Researcher: The target is the archaeal DNA/RNA-binding protein Alba: MVQAAPSEEKGFQERRPERTSPPNHIYVGKKPVMSYAMSALIQLTQSDEIVVKARGMAISRAVDVAEIVSKRLGNNAFTVKDIKIDTELVGAGEEARNVSTIEIVVGKK

The starting minibinder is: SNELEKLIEEIEKLLEELVEEGKGKPSFYELVKYFKNVVKYLMEEYEKAGKSEEERKELREDMKVFIRMIKKAIREIREAKEEAEEAQ

Computed backbone of the complex, before any changes:
């Protein structure tokens, strides 16, 4: 079982794993795209699909992860099955800001 | 200047080690297949980079990430083998 991240980051909340988040959910942050892509490939040996999640500036990186996994690394076994976009309010009080979000489902064809 | 080639050689050596360590596990063969695709991707990006220093820097970071992930996979397989032997 993949453990959730142990602590909340200061200030702006990137898509952080919840304490019990599913192991097939990939939260894209500032690590190299390949790190997330390889984690996705590992999860796809254990699950029929994964969900790539990101907020704000990380959204383009989440798209990169989904594309490289489905188009280049997955041996043509996977495809993007769904894309959901939304807006979340992040922060509190006068510091609260609307942040775009994306969830990309990648699974077996 | 040839840092990328040395990283590629290290990756290939680690993949040979990974194949040897993981023999006999079906889910492992899927993972090795995907990691071989990562090598192919990195080689193609190496050819595309040419003399671009920025592209070369990004590629070095990707290769270092890949090396760390392969080493982790090897370590996990070895630890699983040791646990199985201790349980006997």
């Amino acid at each position: 079982m993949v453990q959730a991240a142990p602590s909340e980051e200061k200030g702006f909340q990137e898509r952080r794993p919840e304490r019990t988040s599913p192991p097939n959910h990939i939260y894209v942050g500032k690590k190299p795209v390949m790190s997330y892509a390889m984690s996705a490939l590992i999860q796809l040996t254990q699950s029929d699909e994964i969900v790539v999640k990101a907020r704000g500036m990380a959204i383009s990186r989440a798209v990169d992860v989904a594309e490289i996994v489905s188009k280049r690394l997955g041996n043509n076994a996977f495809t993007v099955k769904d894309i959901k976009i939304d807006t979340e309010l992040v922060g509190a009080g006068e510091e609260a800001r609307n942040v775009s979000t994306i969830e990309i489902v990648v699974g077996k064809k | 200047s040839n840092e990328l080639e040395k990283l590629i050689e290290e990756i290939e050596k680690l993949l040979e080690e990974l194949v040897e360590e993981g023999k006999g596990k079906p889910s492992f063969y899927e993972l090795v297949k995907y990691f071989k695709n990562v090598v192919k991707y990195l080689m193609e990006e190496y050819e595309k980079a040419g003399k671009s220093e920025e592209e070369r820097k990004e590629l070095r970071e990707d290769m270092k990430v890949f090396i760390r992930m392969i080493k982790k996979a090897i370590r996990e397989i070895r630890e699983a083998k040791e646990e199985a032997e201790e349980a006997q």

Modeller: All structures and binding changes here are computed rather than measured, reflecting how a structure prediction model rates each variant's interface.

Researcher: What does Phe35→Ile, in the binder's second helix, do?

Modeller: It is predicted to impair binding severely. Phe35 only grazes target Met38, yet with isoleucine the binder has no reliable placement. So light a contact hardly explains this; perhaps the ring also supports the binder's own fold. The starting design remains the incumbent.

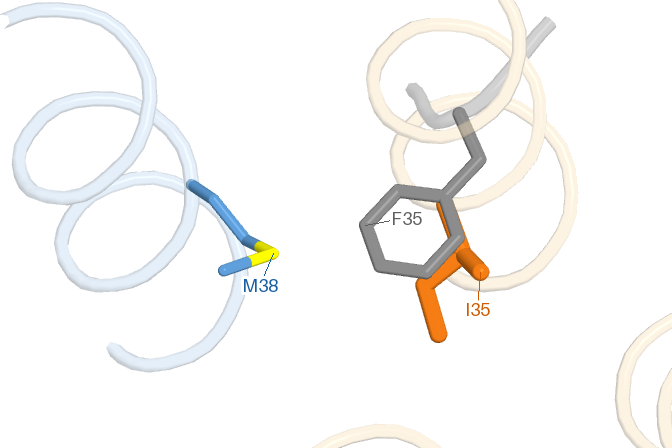
Phe35→Ile beside target Met38, with the old side chain gray, the new one orange and target residues blue. Each close-up shows one of several predicted models, with close polar atoms joined by dashes; only those that persist from model to model count as bonds in the text.

Researcher: And Phe35→Val/Val65→Leu?

Modeller: The calculation strongly disfavors it. Position 35 again loses the ring near target Met38, while Val65, which rests against target Ser35 from helix 3, becomes larger. The resulting complex is too uncertain to show new contacts, and neither change is isolated.

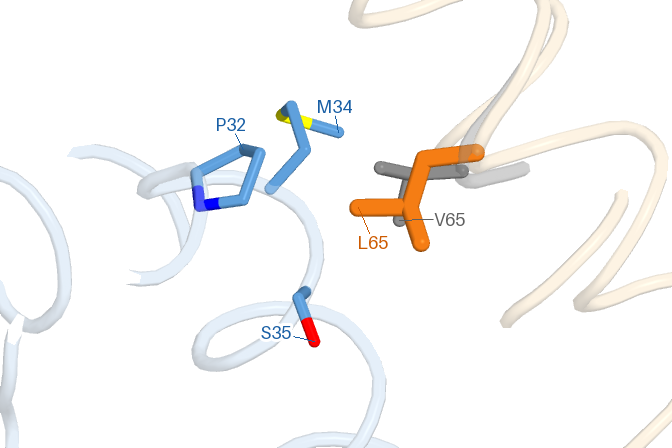
Val65→Leu laid onto the earlier pose, with target Pro32, Met34 and Ser35.

Researcher: How does Asn37→Ser/Phe66→Gln fare?

Modeller: It is predicted to diminish binding greatly. In helix 2, Asn37 lies against target Leu73 and hydrogen-bonds to its backbone; in helix 3, Phe66 meets target Met38. Serine may be too short for that bond, and glutamine too polar for the methionine, but the mutant has no dependable arrangement in which to check either idea.

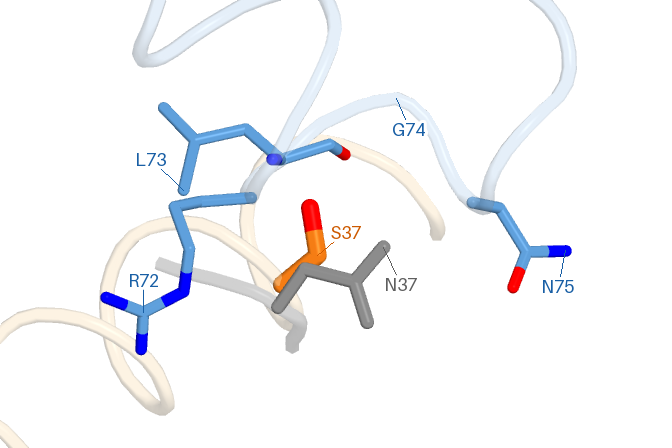
Asn37→Ser laid onto the earlier pose, with target Arg72, Leu73, Gly74 and Asn75.

Researcher: What about Lys33→Val in helix 2?

Modeller: Predicted binding is essentially unchanged, so the incumbent stays. The lysine only brushes target Asn75, and valine makes no lasting contact, which suggests that this touch contributes little.

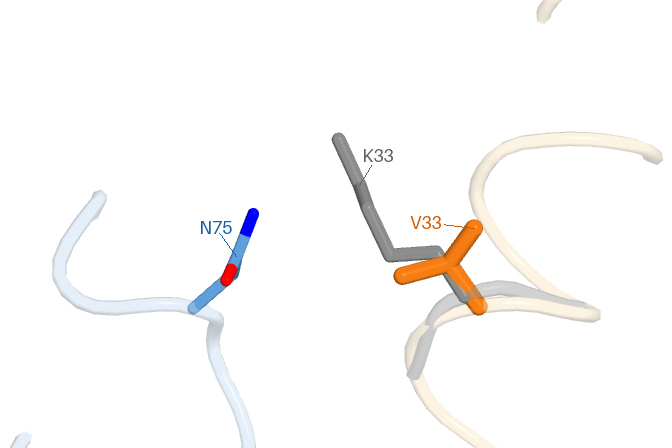
Lys33→Val near target Asn75.

Researcher: What happens with Ala73→Leu in the binder's third helix?

Modeller: It is predicted to boost binding greatly, and this mutant becomes the incumbent. Neither alanine nor leucine has a steady contact with the target, so the contacts don't explain the gain. A larger hydrophobic side chain might fill space between the binder's helices and steady the binding face, but that is an inference.

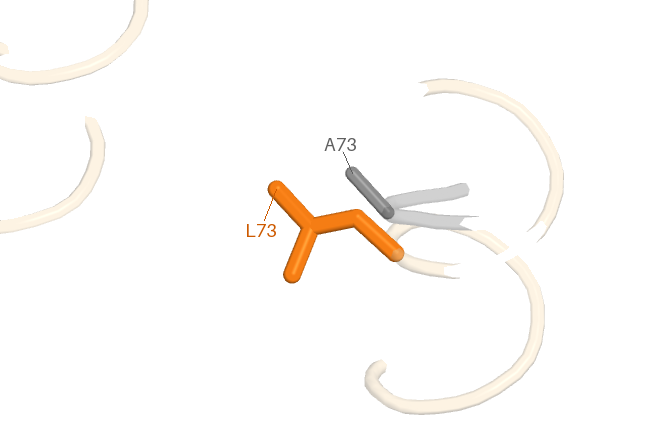
Ala73→Leu in the binder, with no target residue close enough to draw.

Researcher: With that leucine in place, what does Glu44→Ile do?

Modeller: The calculation disfavors it. Glu44, in helix 2, forms a salt bridge with target Arg72, whereas isoleucine has no persistent partner on the target. Losing the negative charge opposite the arginine is the likely cost, especially as the binder's positive Lys48 also lies near it.

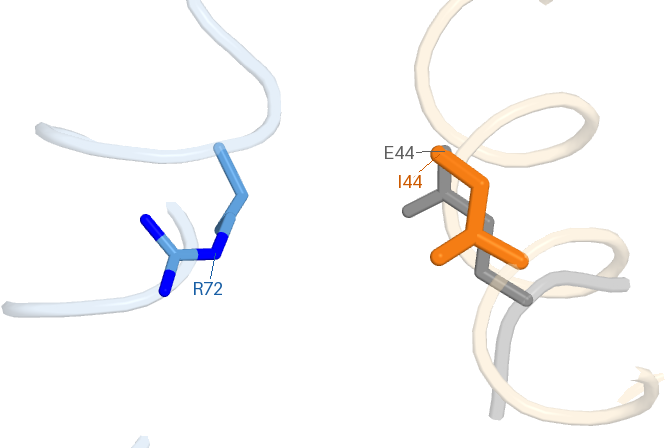
Glu44→Ile beside target Arg72.

Researcher: And Tyr34→Gln/Asp62→Asn?

Modeller: This pair is predicted to impair binding heavily. Tyr34, in helix 2, nestles against target Leu41, Thr45, Gly74 and Phe78, while Asp62, in helix 3, leans on target Met34. The mutant gives up an aromatic ring and a negative charge together and cannot be placed with confidence, so it doesn't show which loss matters more.

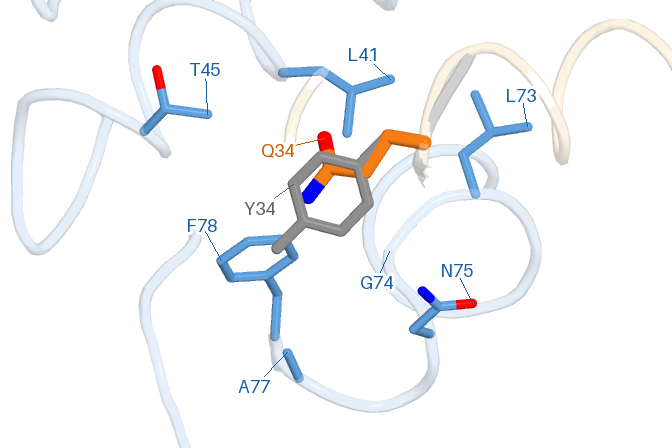
Tyr34→Gln laid onto the earlier pose, with target residues including Leu41, Thr45, Gly74 and Phe78.

Researcher: How does Tyr41→Lys/Val65→Met compare with the incumbent?

Modeller: It is strongly disfavored by the calculation. The binder's Tyr41, in helix 2, lies across target Met34, Ile68, Arg72 and Leu73, whereas Val65 only skims target Pro32 and Ser35 in the incumbent. Lysine would trade a broad ring for a positive charge near that arginine, a plausible mismatch. However, the new contacts are uncertain, and the methionine may contribute too.

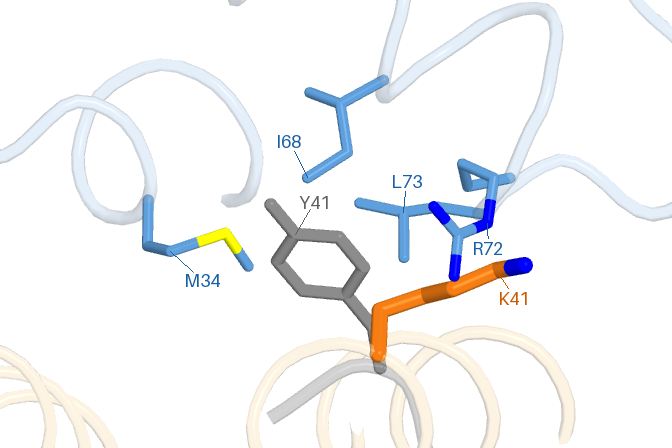
Tyr41→Lys laid onto the earlier pose, with target Met34, Ile68, Arg72 and Leu73.

Researcher: What comes of Leu31→Tyr/Tyr34→Arg?

Modeller: These changes are predicted to diminish binding sharply. Leu31 sits about a turn from Tyr34 and touches target Leu41, Ile42 and Thr45, so the two share a largely hydrophobic patch. Tyrosine may crowd it, and arginine would bring it a charge, but no trustworthy complex emerges to distinguish these possibilities.

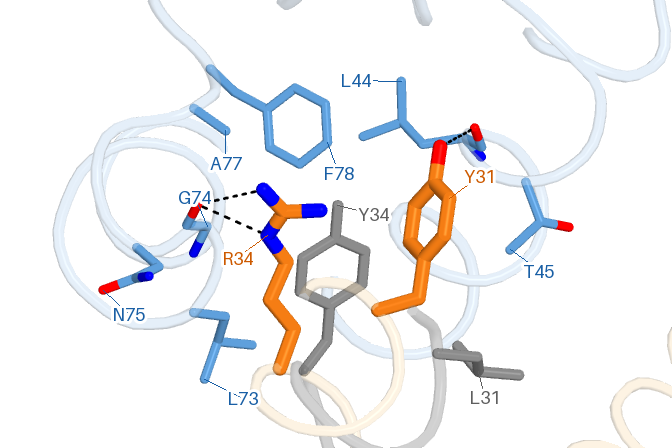
Leu31→Tyr/Tyr34→Arg, with target residues including Leu44, Thr45, Gly74 and Phe78.

Researcher: And Val38→Trp/Tyr41→Met, both in helix 2?

Modeller: The calculation disfavors this mutant by a wide margin. In the incumbent, Val38 fits against target Met34 and Leu73, both also touched by the binder's Tyr41. The replacements are hydrophobic, yet the binder's placement becomes unreliable, suggesting that shape matters too. Tryptophan could be too bulky, or flexible methionine a poor substitute for a flat ring.

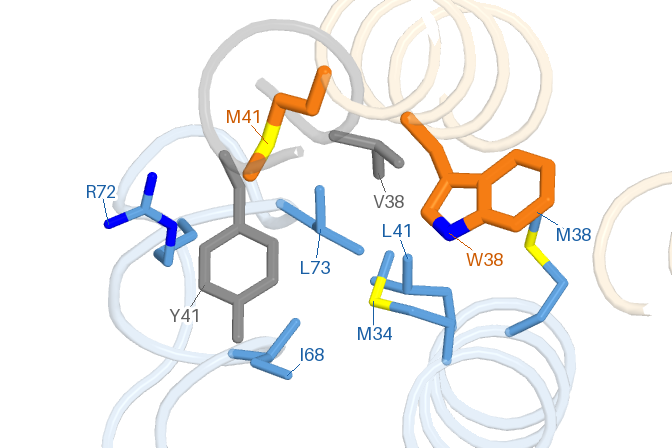
Val38→Trp/Tyr41→Met, with target Met34, Met38, Leu41, Ile68, Arg72 and Leu73.

Researcher: What does Tyr34→Gln do by itself?

Modeller: Alone, it is predicted to impair binding severely. Glutamine still reaches target Leu41, Gly74 and Phe78 but loses Thr45. Elsewhere, binder Val38 picks up target Met38, and binder Lys48 no longer sits near the like charge of target Arg72, but these shifts don't rescue it. The tyrosine ring probably covers this mostly nonpolar surface better than a slimmer, polar amide can.

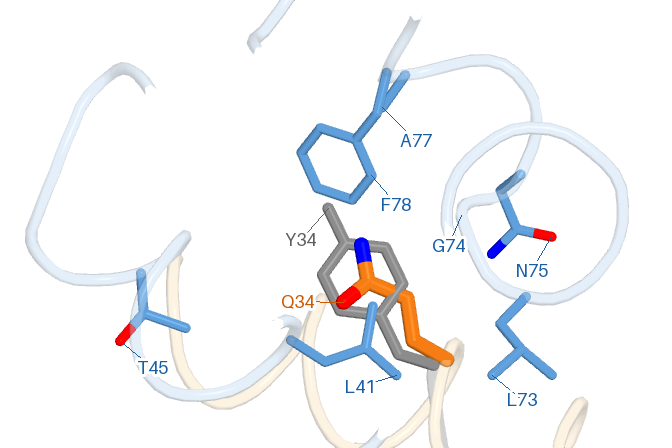
Tyr34→Gln, with target residues including Leu41, Thr45, Gly74 and Phe78.

Researcher: And Asp62→Asn by itself?

Modeller: It is disfavored by the calculation, though less heavily than Tyr34→Gln. Asparagine keeps the contact with target Met34, and binder Met69 gains one with target Ser39, so the contacts don't account for the decline. Since aspartate and asparagine are similar in size, the negative charge may be what matters.

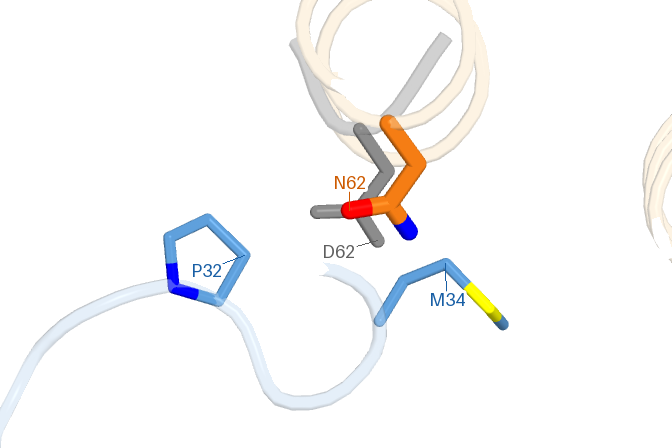
Asp62→Asn beside target Pro32 and Met34.

Researcher: How about Lys13→Ala/Phe66→Leu?

Modeller: This mutant is predicted to improve binding and becomes the incumbent, retaining Ala73→Leu. Position 13, in helix 1, has no steady target contact before or after. Leu66 meets target Met38 as phenylalanine did, and the binder's Leu42 now reaches target Met34. A smaller side chain that remains hydrophobic may let the helices settle more snugly, although neither change can take the credit alone.

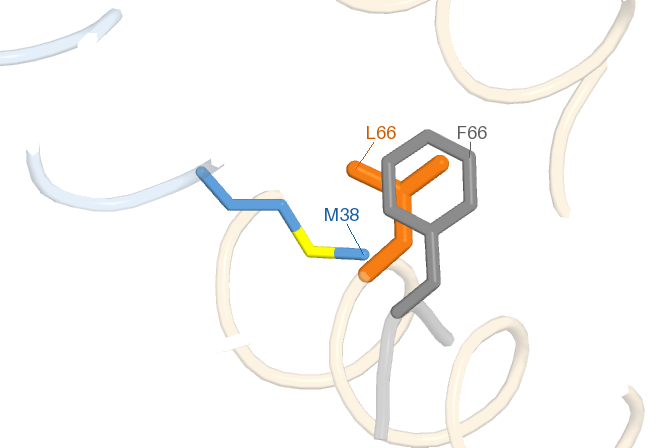
Phe66→Leu beside target Met38.

Researcher: On that background, what does Glu61→Asp do?

Modeller: It leaves predicted binding about level and is not carried forward. This helix 3 side chain shortens but keeps its charge, and neither version engages the target consistently.

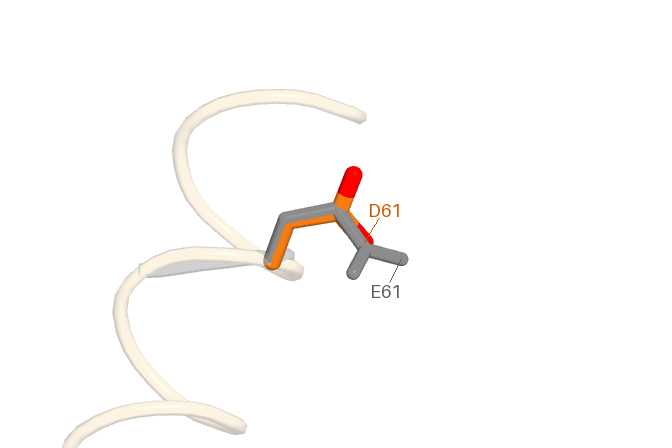
Glu61→Asp, with the old binder laid onto the new pose and no target residue close enough to draw.

Researcher: What about Tyr34→Gln/Phe35→Trp?

Modeller: The calculation strongly disfavors the pair. In the incumbent, Phe35 rests against target Ile42, while Tyr34 still covers target Leu41, Thr45, Gly74 and Phe78. The mutant's docking is too doubtful to read. Because Tyr34→Gln was already very costly alone, this says little about tryptophan at position 35.

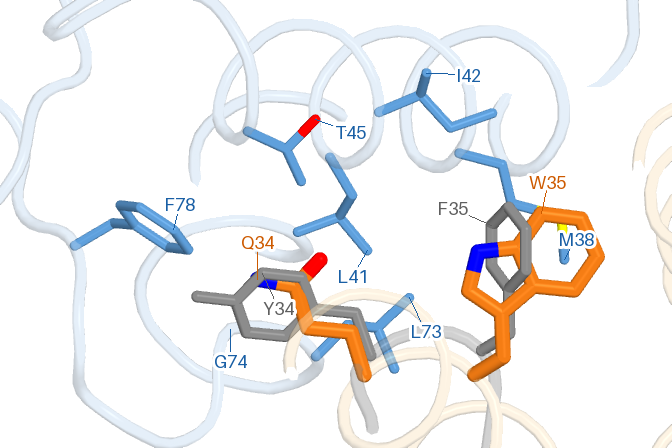
Tyr34→Gln/Phe35→Trp, with target residues including Met38, Leu41, Ile42, Thr45 and Phe78.

Researcher: And Glu30→Gln/Met69→Glu?

Modeller: Together they are predicted to diminish binding, so the incumbent stays. In helix 2, Gln30 makes a faint contact with target Thr45, where glutamate had no steady partner. In helix 3, Glu69 still lies against target Met38. Binder Val65 also gains that methionine, but binder Leu42 loses target Met34. A carboxylate against a nonpolar side chain is a plausible cost, though the two changes are not separated.

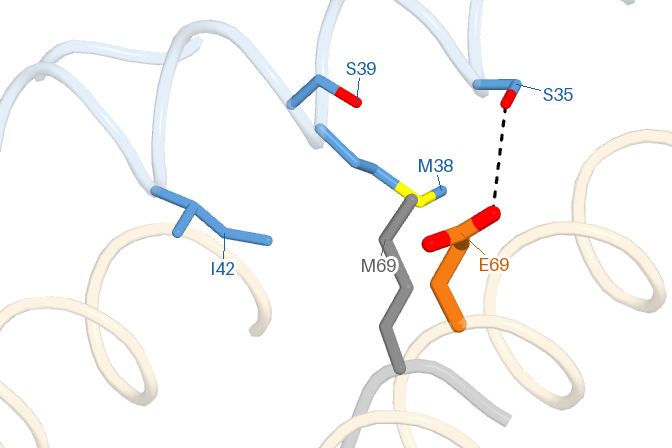
Met69→Glu, with target Ser35, Met38, Ser39 and Ile42.

Researcher: Which design comes out best overall?

Modeller: The one carrying Lys13→Ala/Phe66→Leu/Ala73→Leu, which together are predicted to improve binding greatly over the start. Its interface is modelled with confidence, and its sequence is: SNELEKLIEEIEALLEELVEEGKGKPSFYELVKYFKNVVKYLMEEYEKAGKSEEERKELREDMKVLIRMIKKLIREIREAKEEAEEAQ

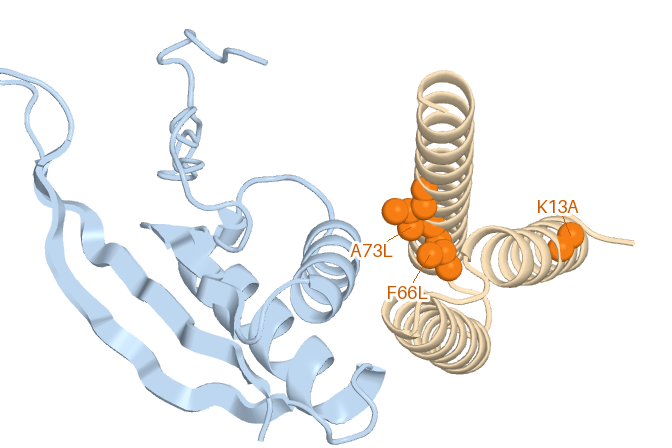
The whole final complex, with the target pale blue, the binder pale orange and the side chains that differ from the start as orange spheres.

Researcher: So what does this target want from a binder?

Modeller: The predictions favor a closely fitted hydrophobic face built from helices 2 and 3. On helix 2, the clearest case is the ring of Tyr34 against target Leu41, Thr45, Gly74 and Phe78. Phe35, beside target Ile42, is also preferred over isoleucine. The binder's Tyr41 spans target Met34, Ile68, Arg72 and Leu73, and its aliphatic Leu31 and Val38 extend the face, though these three were only changed in pairs.

On helix 3, the predictions favor nonpolar side chains at 66 and 69 against target Met38, with leucine sufficient at 66, again on the evidence of paired changes. They also strongly favor leucine over alanine at binder position 73, despite its lack of a steady target contact.

Among polar residues, the favored design keeps Glu44 for its salt bridge to target Arg72, Asp62 beside target Met34, and Asn37 for hydrogen bonds to target Asn75 and the backbone of target Leu73. The calculations argue against removing the aromatic rings of helix 2 or neutralizing Glu44 or Asp62 and, less conclusively, against bringing charges or much bulkier side chains into the hydrophobic face.